# Shaping a nanobody against a Corynebacterium Fic protein

The target is the cell filamentation protein Fic from Corynebacterium, or possibly one domain of it. The site is mostly helical, bringing together stretches near both ends of the chain.

Target sequence: MTPEQLLLVAREFCAQHKVTVTNFGALVAAASLSTAKMEGIAIHGNRVQAARAMRDLLVAYPALNAHNDAFATVCARVYMEIEDRLSLR

Starting nanobody (VHH): QVQLVESGGGLVQAGGSLRLSCTASGYTARIFLTAWYRQAPGKERELVAAIILDDSTDYADSVKGRFTISRDNTKNTVSLQMDSLKPEDTAVYYCNARAVDLTTPEVYKFWGQGTQVTVSS

A model of the two together, with the target as the first chain:
Amino acid sequence: MTPEQLLLVAREFCAQHKVTVTNFGALVAAASLSTAKMEGIAIHGNRVQAARAMRDLLVAYPALNAHNDAFATVCARVYMEIEDRLSLR
Amino acid sequence: QVQLVESGGGLVQAGGSLRLSCTASGYTARIFLTAWYRQAPGKERELVAAIILDDSTDYADSVKGRFTISRDNTKNTVSLQMDSLKPEDTAVYYCNARAVDLTTPEVYKFWGQGTQVTVSS
């Protein structure tokens, strides 16, 4: 998931919830985490772990002035569906 | 609930063109991914093309350079322009949309009914 995709999700979420982005660095960090390798090995089938790590990062390191738990869940679920676009389920 | 209406399928000679359209209607969930899949008789359904909320696109190798996916947000329509059609492109084409409710949050997947594309040699 790119920083640009995550920023678009944040803008939509903020408009809906009447909140603002107060920490763009958290958004960039979360996007970067979603594409990171661990221990130099690609983590096959670990998109669930990447989604969980993204959620946990955004909870611990908030990007918004409010509703960060809900925002983190939205980001993780959107990430999962973008990564699963080859799925027919 | 989002409803998807597909159109533009039909019969065409090899080398010809068709344009498929997928129009979303209904309420409230934010579509963040729209894709076209196809299924030929006796084969698995496969991804053809996808468009993401930032207009980034992804194509199956077999259609790159011939097919173009695009989005018109003013009409809630995603289109697949299919050029240089081959008999191997004969399939039922399905529109799929993935949407998020930003409040619950819930993710939803919607499928169209499918539209037949037949390419004669």

All structures and outcomes here are computed predictions, with no assay behind them. Numbering is sequential along each chain and follows no antibody scheme. Each candidate makes substitutions in the baseline, the best binder so far, and is compared with it. Residues belong to the binder unless marked as the target's.

## Candidate 1

Does the variant with Asp54 to Gly and Val100 to Glu hold the target more tightly?

Prediction: Seemingly not; its grip loosens greatly. In the baseline, Asp54 in CDR2 rests against target Gln5, and Val100 in CDR3 against target Val78. The variant cannot be placed reliably, so its contacts offer no explanation. A charge beside a nonpolar surface may be costly, as may glycine's flexibility.

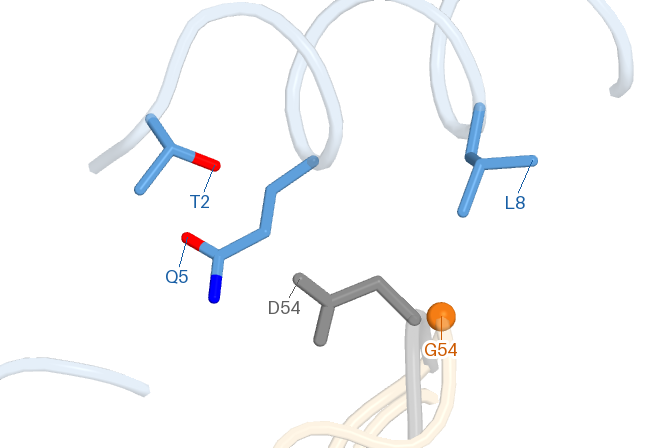
Asp54 to Gly, overlaid on the earlier pose near target Thr2, Gln5 and Leu8, with the old side chain gray, the new residue orange and the target blue. These views use one predicted model apiece and draw its polar contacts as dashes; the text follows the consensus of the predictions, so the two can differ.

## Candidate 2

How does the variant with Thr103 to Val and Lys109 to His fare against the baseline?

Prediction: It fares better, and both CDR3 substitutions carry forward. Val103 leans on target Gln16 as threonine does, while His109 replaces a salt bridge to target Glu81 with a hydrogen bond and packing. The ring may fit more snugly, though either change could be responsible.

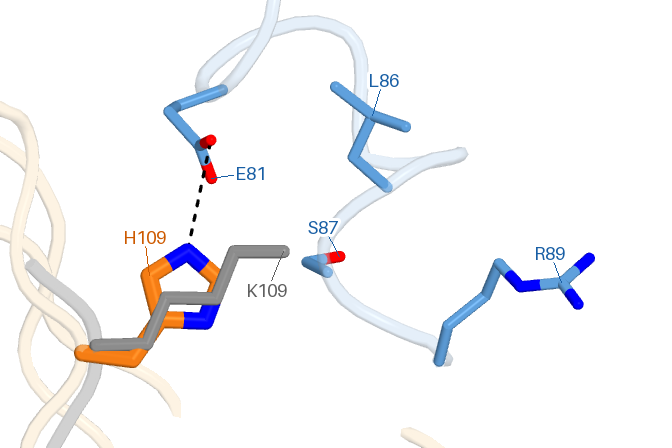
Lys109 to His, with target Glu81, Leu86, Ser87 and Arg89.

## Candidate 3

Which way does affinity move with Arg30 to Lys, Phe32 to Ser and Leu53 to Trp?

Prediction: Downward. In CDR1, Lys30 keeps the salt bridge to target Glu12, but Ser32 gives up phenylalanine's contacts with target Val78, Glu81 and Ile82. Trp53 in CDR2 spreads onto target Val9, Val78 and Ile82, perhaps without compensating for the missing ring.

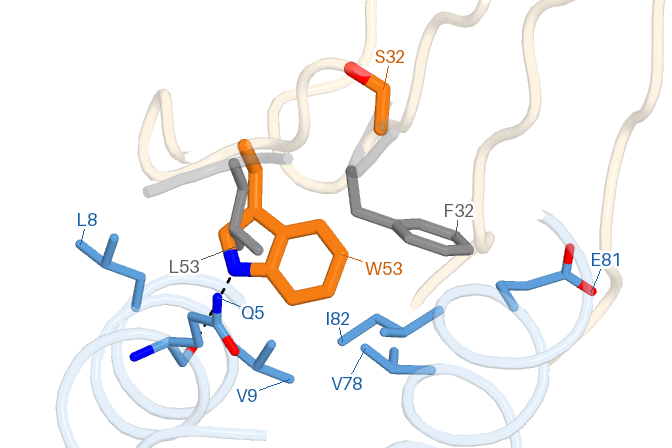
Leu53 to Trp and Phe32 to Ser, with target Val9, Val78, Glu81 and Ile82.

## Candidate 4

Do Phe32 to Leu and Leu102 to Phe tighten the binder's hold?

Prediction: Seemingly not; it loosens. Leu32 falls short of target Ile82. Phe102 in CDR3 adds target Val9 and Val74 to its contacts, but its neighbor Val103 leaves target Gln16. Lost coverage at one position or excess bulk at the other could explain the decline.

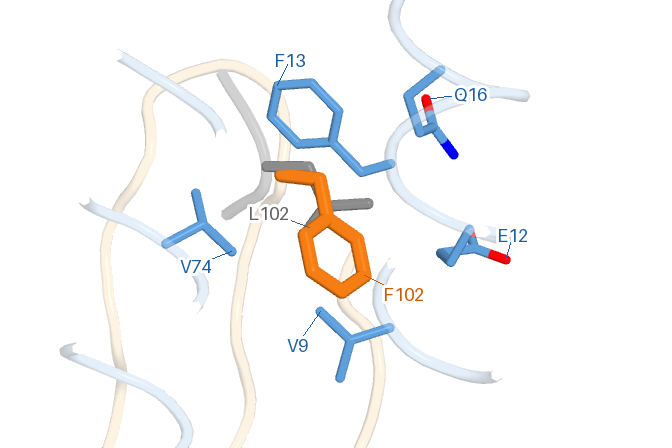
Leu102 to Phe, with target Val9, Glu12, Phe13, Gln16 and Val74.

## Candidate 5

How does the Arg30 to Trp variant compare with the baseline?

Prediction: It fares better and becomes the baseline. This CDR1 position loses its salt bridge to target Glu12, yet still lies against that residue and now covers target Val9. This lone change suggests that burying nonpolar surface is worth more here than a charge pair, for which water competes.

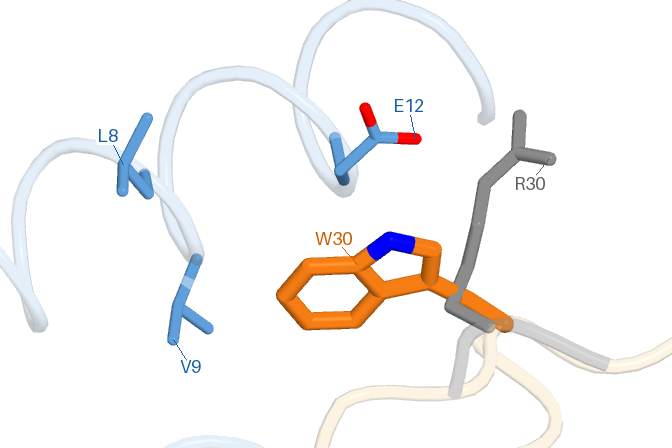
Arg30 to Trp, with target Leu8, Val9 and Glu12.

## Candidate 6

Where does affinity go with Ala29 to Leu?

Prediction: Nowhere much, so the baseline stands. Neither side chain makes lasting contact with the target from this CDR1 position. The added hydrophobic bulk presumably has nothing to cover.

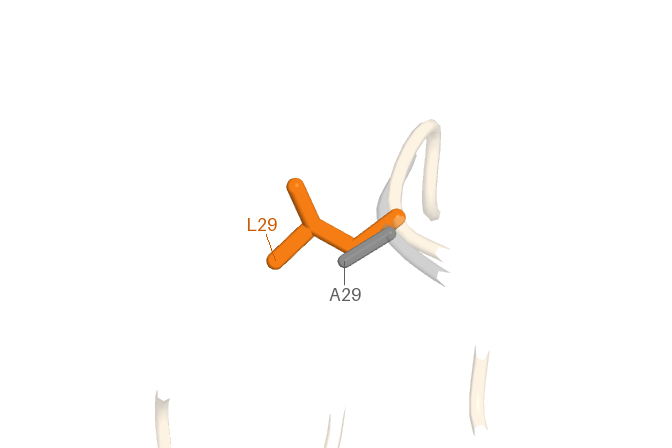
Ala29 to Leu, with no target residue near enough to draw.

## Candidate 7

Does the variant with Trp30 to Tyr, Leu33 to Arg and Val107 to Pro grip more firmly?

Prediction: Seemingly not; its grip weakens sharply. The binder shifts, and Tyr30 leaves target Val9 for target Phe13, Gln16 and Val74. Arg33 in CDR1 loses leucine's contacts with target Ile82 and Arg85, possibly through charge repulsion. In CDR3, Pro107 loses target Arg77, and the salt bridge from Arg98 to target Glu81 breaks. No single cause is isolated.

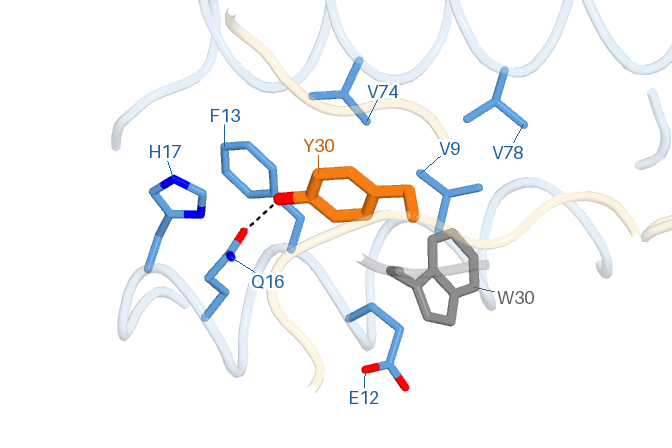
Trp30 to Tyr, with target Val9, Glu12, Phe13, Gln16 and Val74.

## Candidate 8

How does the binder fare with Trp30 to Met and Asp58 to Leu?

Prediction: About equally, and neither is kept. Met30 covers target Val9 and Glu12 as tryptophan does, so a ring may be unnecessary. Leu58 in CDR2 trades a salt bridge with target Arg85 for contact with target Leu86. Opposing effects could also be cancelling.

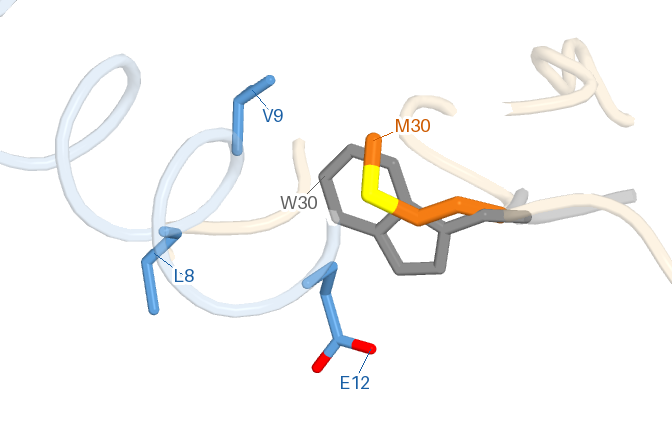
Trp30 to Met, with target Leu8, Val9 and Glu12.

## Candidate 9

Which direction does affinity take with Phe32 to Asn and Leu102 to Met?

Prediction: Downward. Asn32 still touches target Val78 but loses target Glu81, whereas Met102 preserves leucine's contacts and adds target Val74. The smaller, polar residue at 32 is the likelier cause, though it is not tested alone.

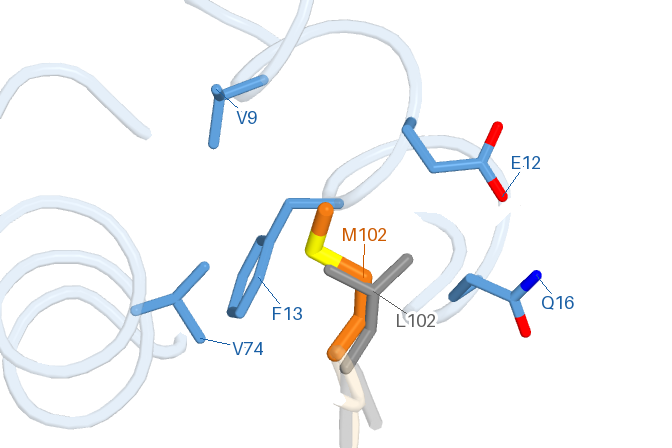
Leu102 to Met, with target Glu12, Phe13, Gln16 and Val74.

## Candidate 10

Do Val103 to Asp, Val107 to Ile and His109 to Tyr give a tighter hold?

Prediction: Seemingly not; the grip stays similar, and the baseline remains. Asp103 adds hydrogen bonds to target Gln16 and His17, and Ile107 matches valine's contacts. Tyr109 keeps the hydrogen bond to target Glu81 while reaching target Arg89. The new bonds may only repay the cost of shedding water.

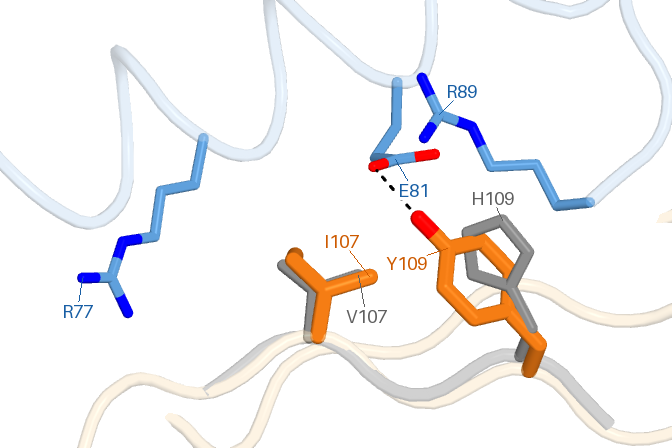
His109 to Tyr and Val107 to Ile, with target Arg77, Glu81 and Arg89.

## Candidate 11

How does the variant with Leu53 to Phe, Asp58 to Ile and Val107 to Ile fare?

Prediction: It fares better, and all three carry forward. Phe53 retains target Gln5 and Leu8 and extends to target Met1 and Val9. Ile58 lies against target Arg85 in place of a salt bridge, while Ile107 stays on target Arg77 and Glu81. Broader nonpolar packing is a plausible reason, but the credit belongs to the set.

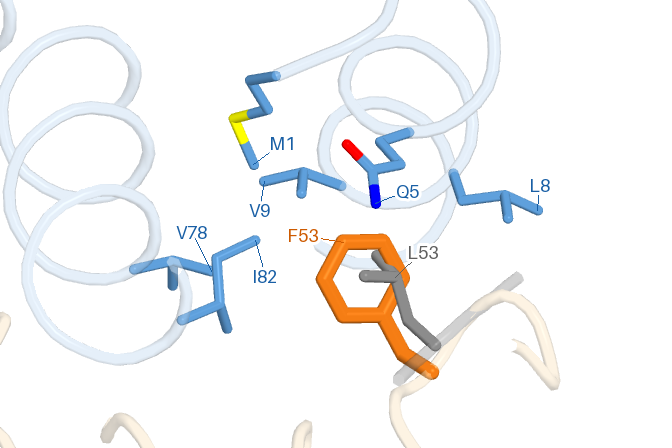
Leu53 to Phe, with target Met1, Gln5, Leu8 and Val9.

## Candidate 12

Which way do Leu102 to Asp and Val103 to Pro move affinity?

Prediction: Downward. Asp102 keeps only target Gln16, losing target Glu12, Phe13 and Val74 and the backbone hydrogen bond to target His17. Pro103 leaves target Gln16 and merely grazes that histidine. A carboxylate probably suits this partly nonpolar, partly acidic patch poorly, and proline may distort the loop.

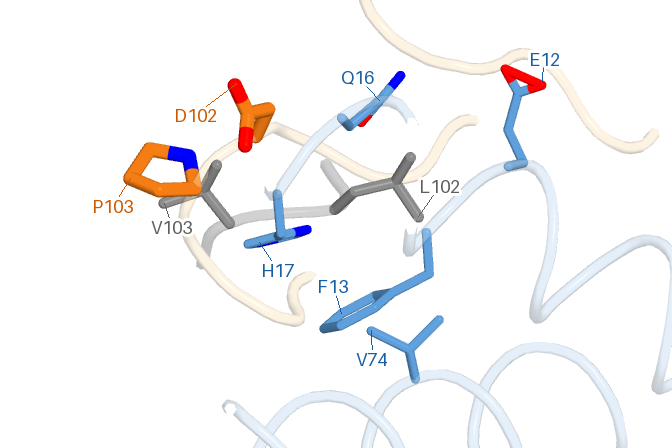
Leu102 to Asp and Val103 to Pro, with target Glu12, Phe13, Gln16, His17 and Val74.

## Candidate 13

Does the Ile52 to Leu variant hold on more tightly?

Prediction: Seemingly not; its grip stays similar, and Ile52 remains. Both isomers meet target Ile82 from CDR2, suggesting that the position of the branch matters little here.

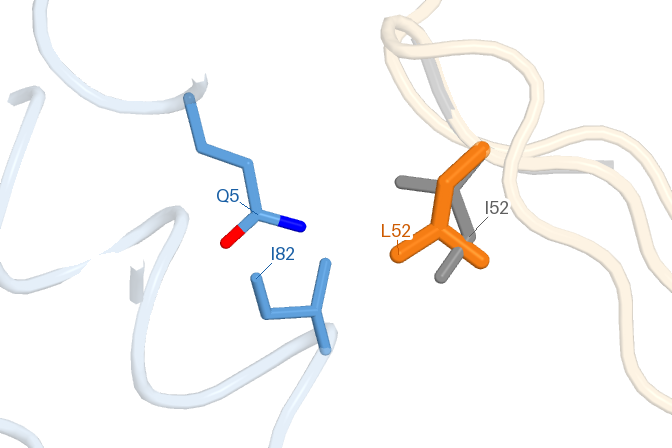
Ile52 to Leu, with target Gln5 and Ile82.

## Candidate 14

How does Leu33 to Ala fare relative to the baseline?

Prediction: About equally, so it is not adopted. Leucine touches target Leu88, while alanine touches target Leu86. Framework Arg45 picks up target Leu88, and Tyr37 and Arg98 hydrogen-bond to the backbone of target Leu86, perhaps offsetting the lost bulk.

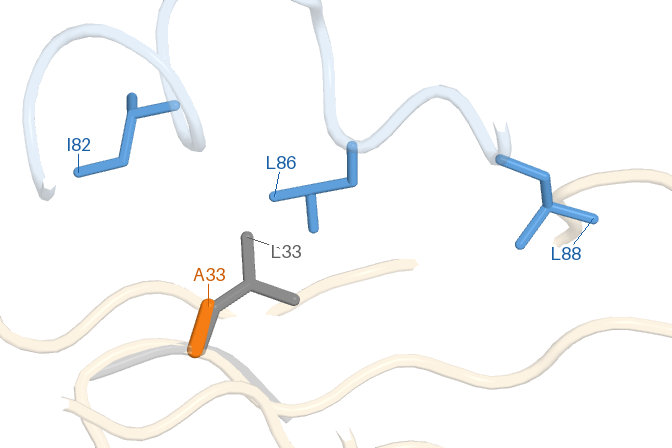
Leu33 to Ala, with target Ile82, Leu86 and Leu88.

## Candidate 15

Where does affinity move with Leu33 to Gln, Asp54 to Tyr and Ile107 to Thr?

Prediction: Steeply downward. Gln33 leaves target Leu88, and Tyr54 exchanges a hydrogen bond to target Gln5 for contact with target Leu8. Thr107 keeps isoleucine's partners and adds a hydrogen bond to target Glu81. Added polarity at 33 and 107 or the loss of Asp54 could each contribute.

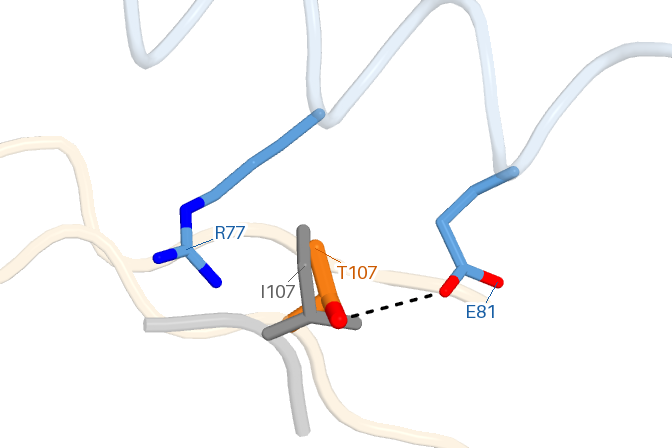
Ile107 to Thr, with target Arg77 and Glu81.

## Candidate 16

Is the hold tighter with Val100 to Leu, Leu102 to His and Val103 to Trp?

Prediction: Seemingly not; it loosens. Leu100 stays on target Val74, but His102 forfeits leucine's packing and backbone hydrogen bond, only brushing target Gln16 and His17. Trp103 finds no stable partner. As in candidate 12, this stretch of CDR3 appears to disengage.

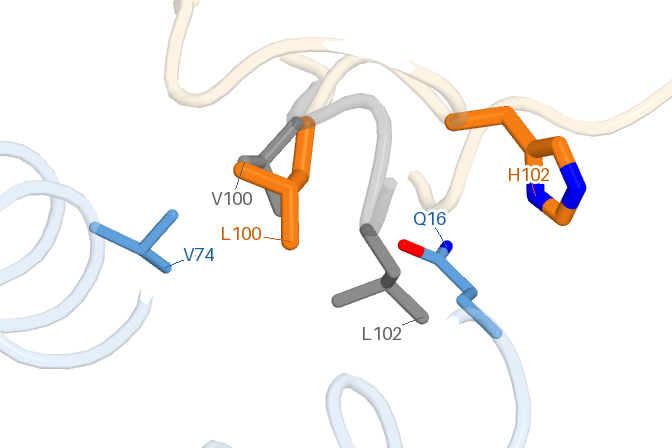
Leu102 to His and Val100 to Leu near target Gln16 and Val74, with the old binder overlaid on the new pose.

## Candidate 17

How does the Phe53 to Asn variant fare?

Prediction: It fares worse. Asn53 touches target Leu8 and hydrogen-bonds to the backbone of target Gln5, but no longer covers target Met1 and Val9. Asp54 also comes close to the like-charged target Glu4. The polar bond apparently cannot replace the ring's packing.

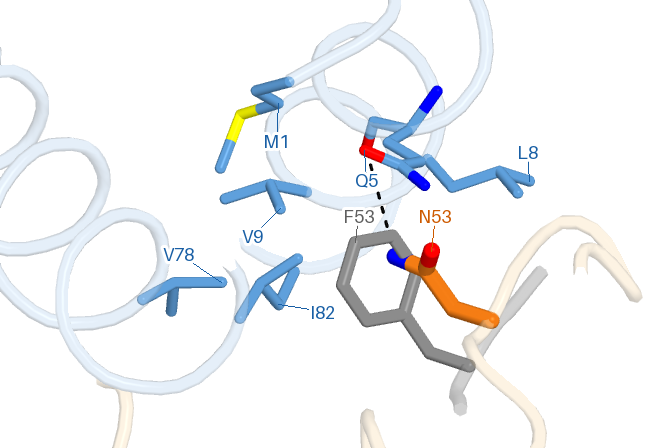
Phe53 to Asn, with target Met1, Gln5, Leu8 and Val9.

## Candidate 18

Which direction does affinity move with Trp30 to Met and His109 to Asn?

Prediction: Sharply downward. Met30 maintains contact with target Val9 and Glu12, while Asn109 loses the hydrogen bond to target Glu81. Since Met30 seems tolerated in candidate 8, suspicion falls on asparagine, which may be too short to reach.

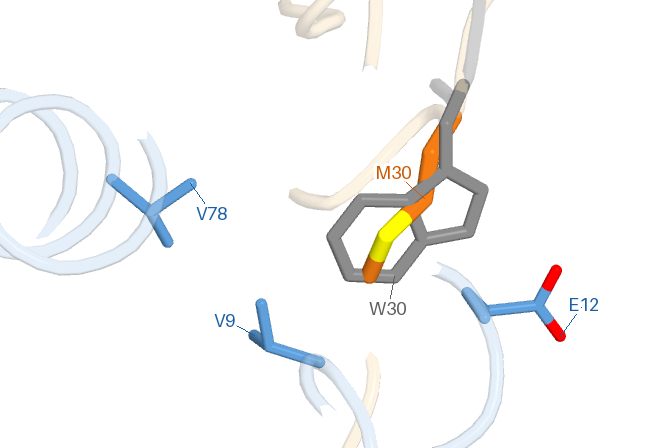
Trp30 to Met, with target Val9, Glu12 and Val78.

## Candidate 19

Do Phe32 to Gly and Val103 to Asn strengthen the grip?

Prediction: Seemingly not; it loosens greatly. Gly32 loses the ring's contacts with target Val78, Glu81 and Ile82, and Trp30 slips off target Val9. Asn103 swaps packing for hydrogen bonds to target Gln16 and His17. Similar bonds come with no net loss in candidate 10, making glycine the likelier cause.

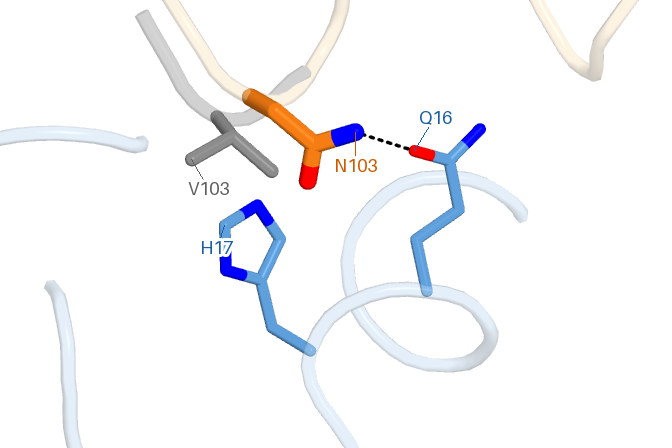
Val103 to Asn, with target Gln16 and His17.

## Which design comes out ahead?

Candidate 11 is the overall best, predicted to bind far better than the start, with a confidently modelled interface. It carries Arg30 to Trp, Leu53 to Phe, Asp58 to Ile, Thr103 to Val, Val107 to Ile and Lys109 to His.

Final sequence: QVQLVESGGGLVQAGGSLRLSCTASGYTAWIFLTAWYRQAPGKERELVAAIIFDDSTIYADSVKGRFTISRDNTKNTVSLQMDSLKPEDTAVYYCNARAVDLVTPEIYHFWGQGTQVTVSS

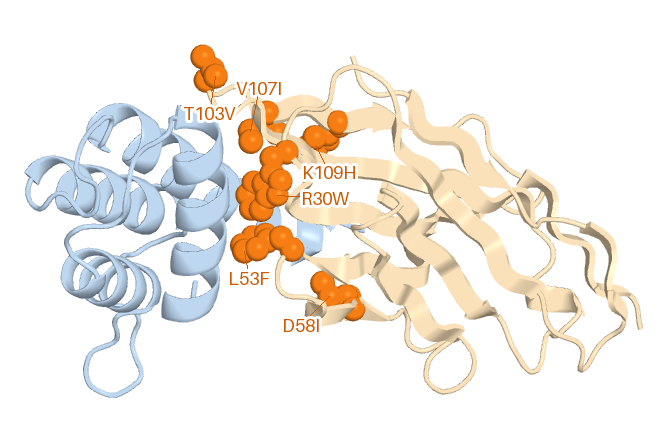
The final complex, with the target pale blue, the binder pale orange and side chains that differ from the start as orange spheres.

## What does this target want from a binder?

The predictions favor broad nonpolar coverage of the target's helices. Single substitutions support Trp30 over arginine, against target Val9 and Glu12, and Phe53 over asparagine, against target Met1, Gln5, Leu8 and Val9. Combined substitutions point to keeping Phe32 on target Val78, Glu81 and Ile82, and Leu102 among target Glu12, Phe13, Gln16 and Val74: every candidate replacing either is predicted to bind less well.

The favored design also keeps specific polar links. Target Glu81 takes a salt bridge from Arg98 and a hydrogen bond from position 109, which seems to need a side chain with histidine's reach. Asp54 hydrogen-bonds to target Gln5. Aliphatic residues at 58, 100, 103 and 107 complete the packing, while 29, 33 and 52 tolerate the nonpolar swaps tried.

The predictions argue against shrinking residue 32, putting a small polar residue at 53, or placing charged or polar residues at 102. More tentatively, since the changes come in groups, they disfavor a charge at 100, polar residues at 33, replacing Asp54, and new prolines in CDR3.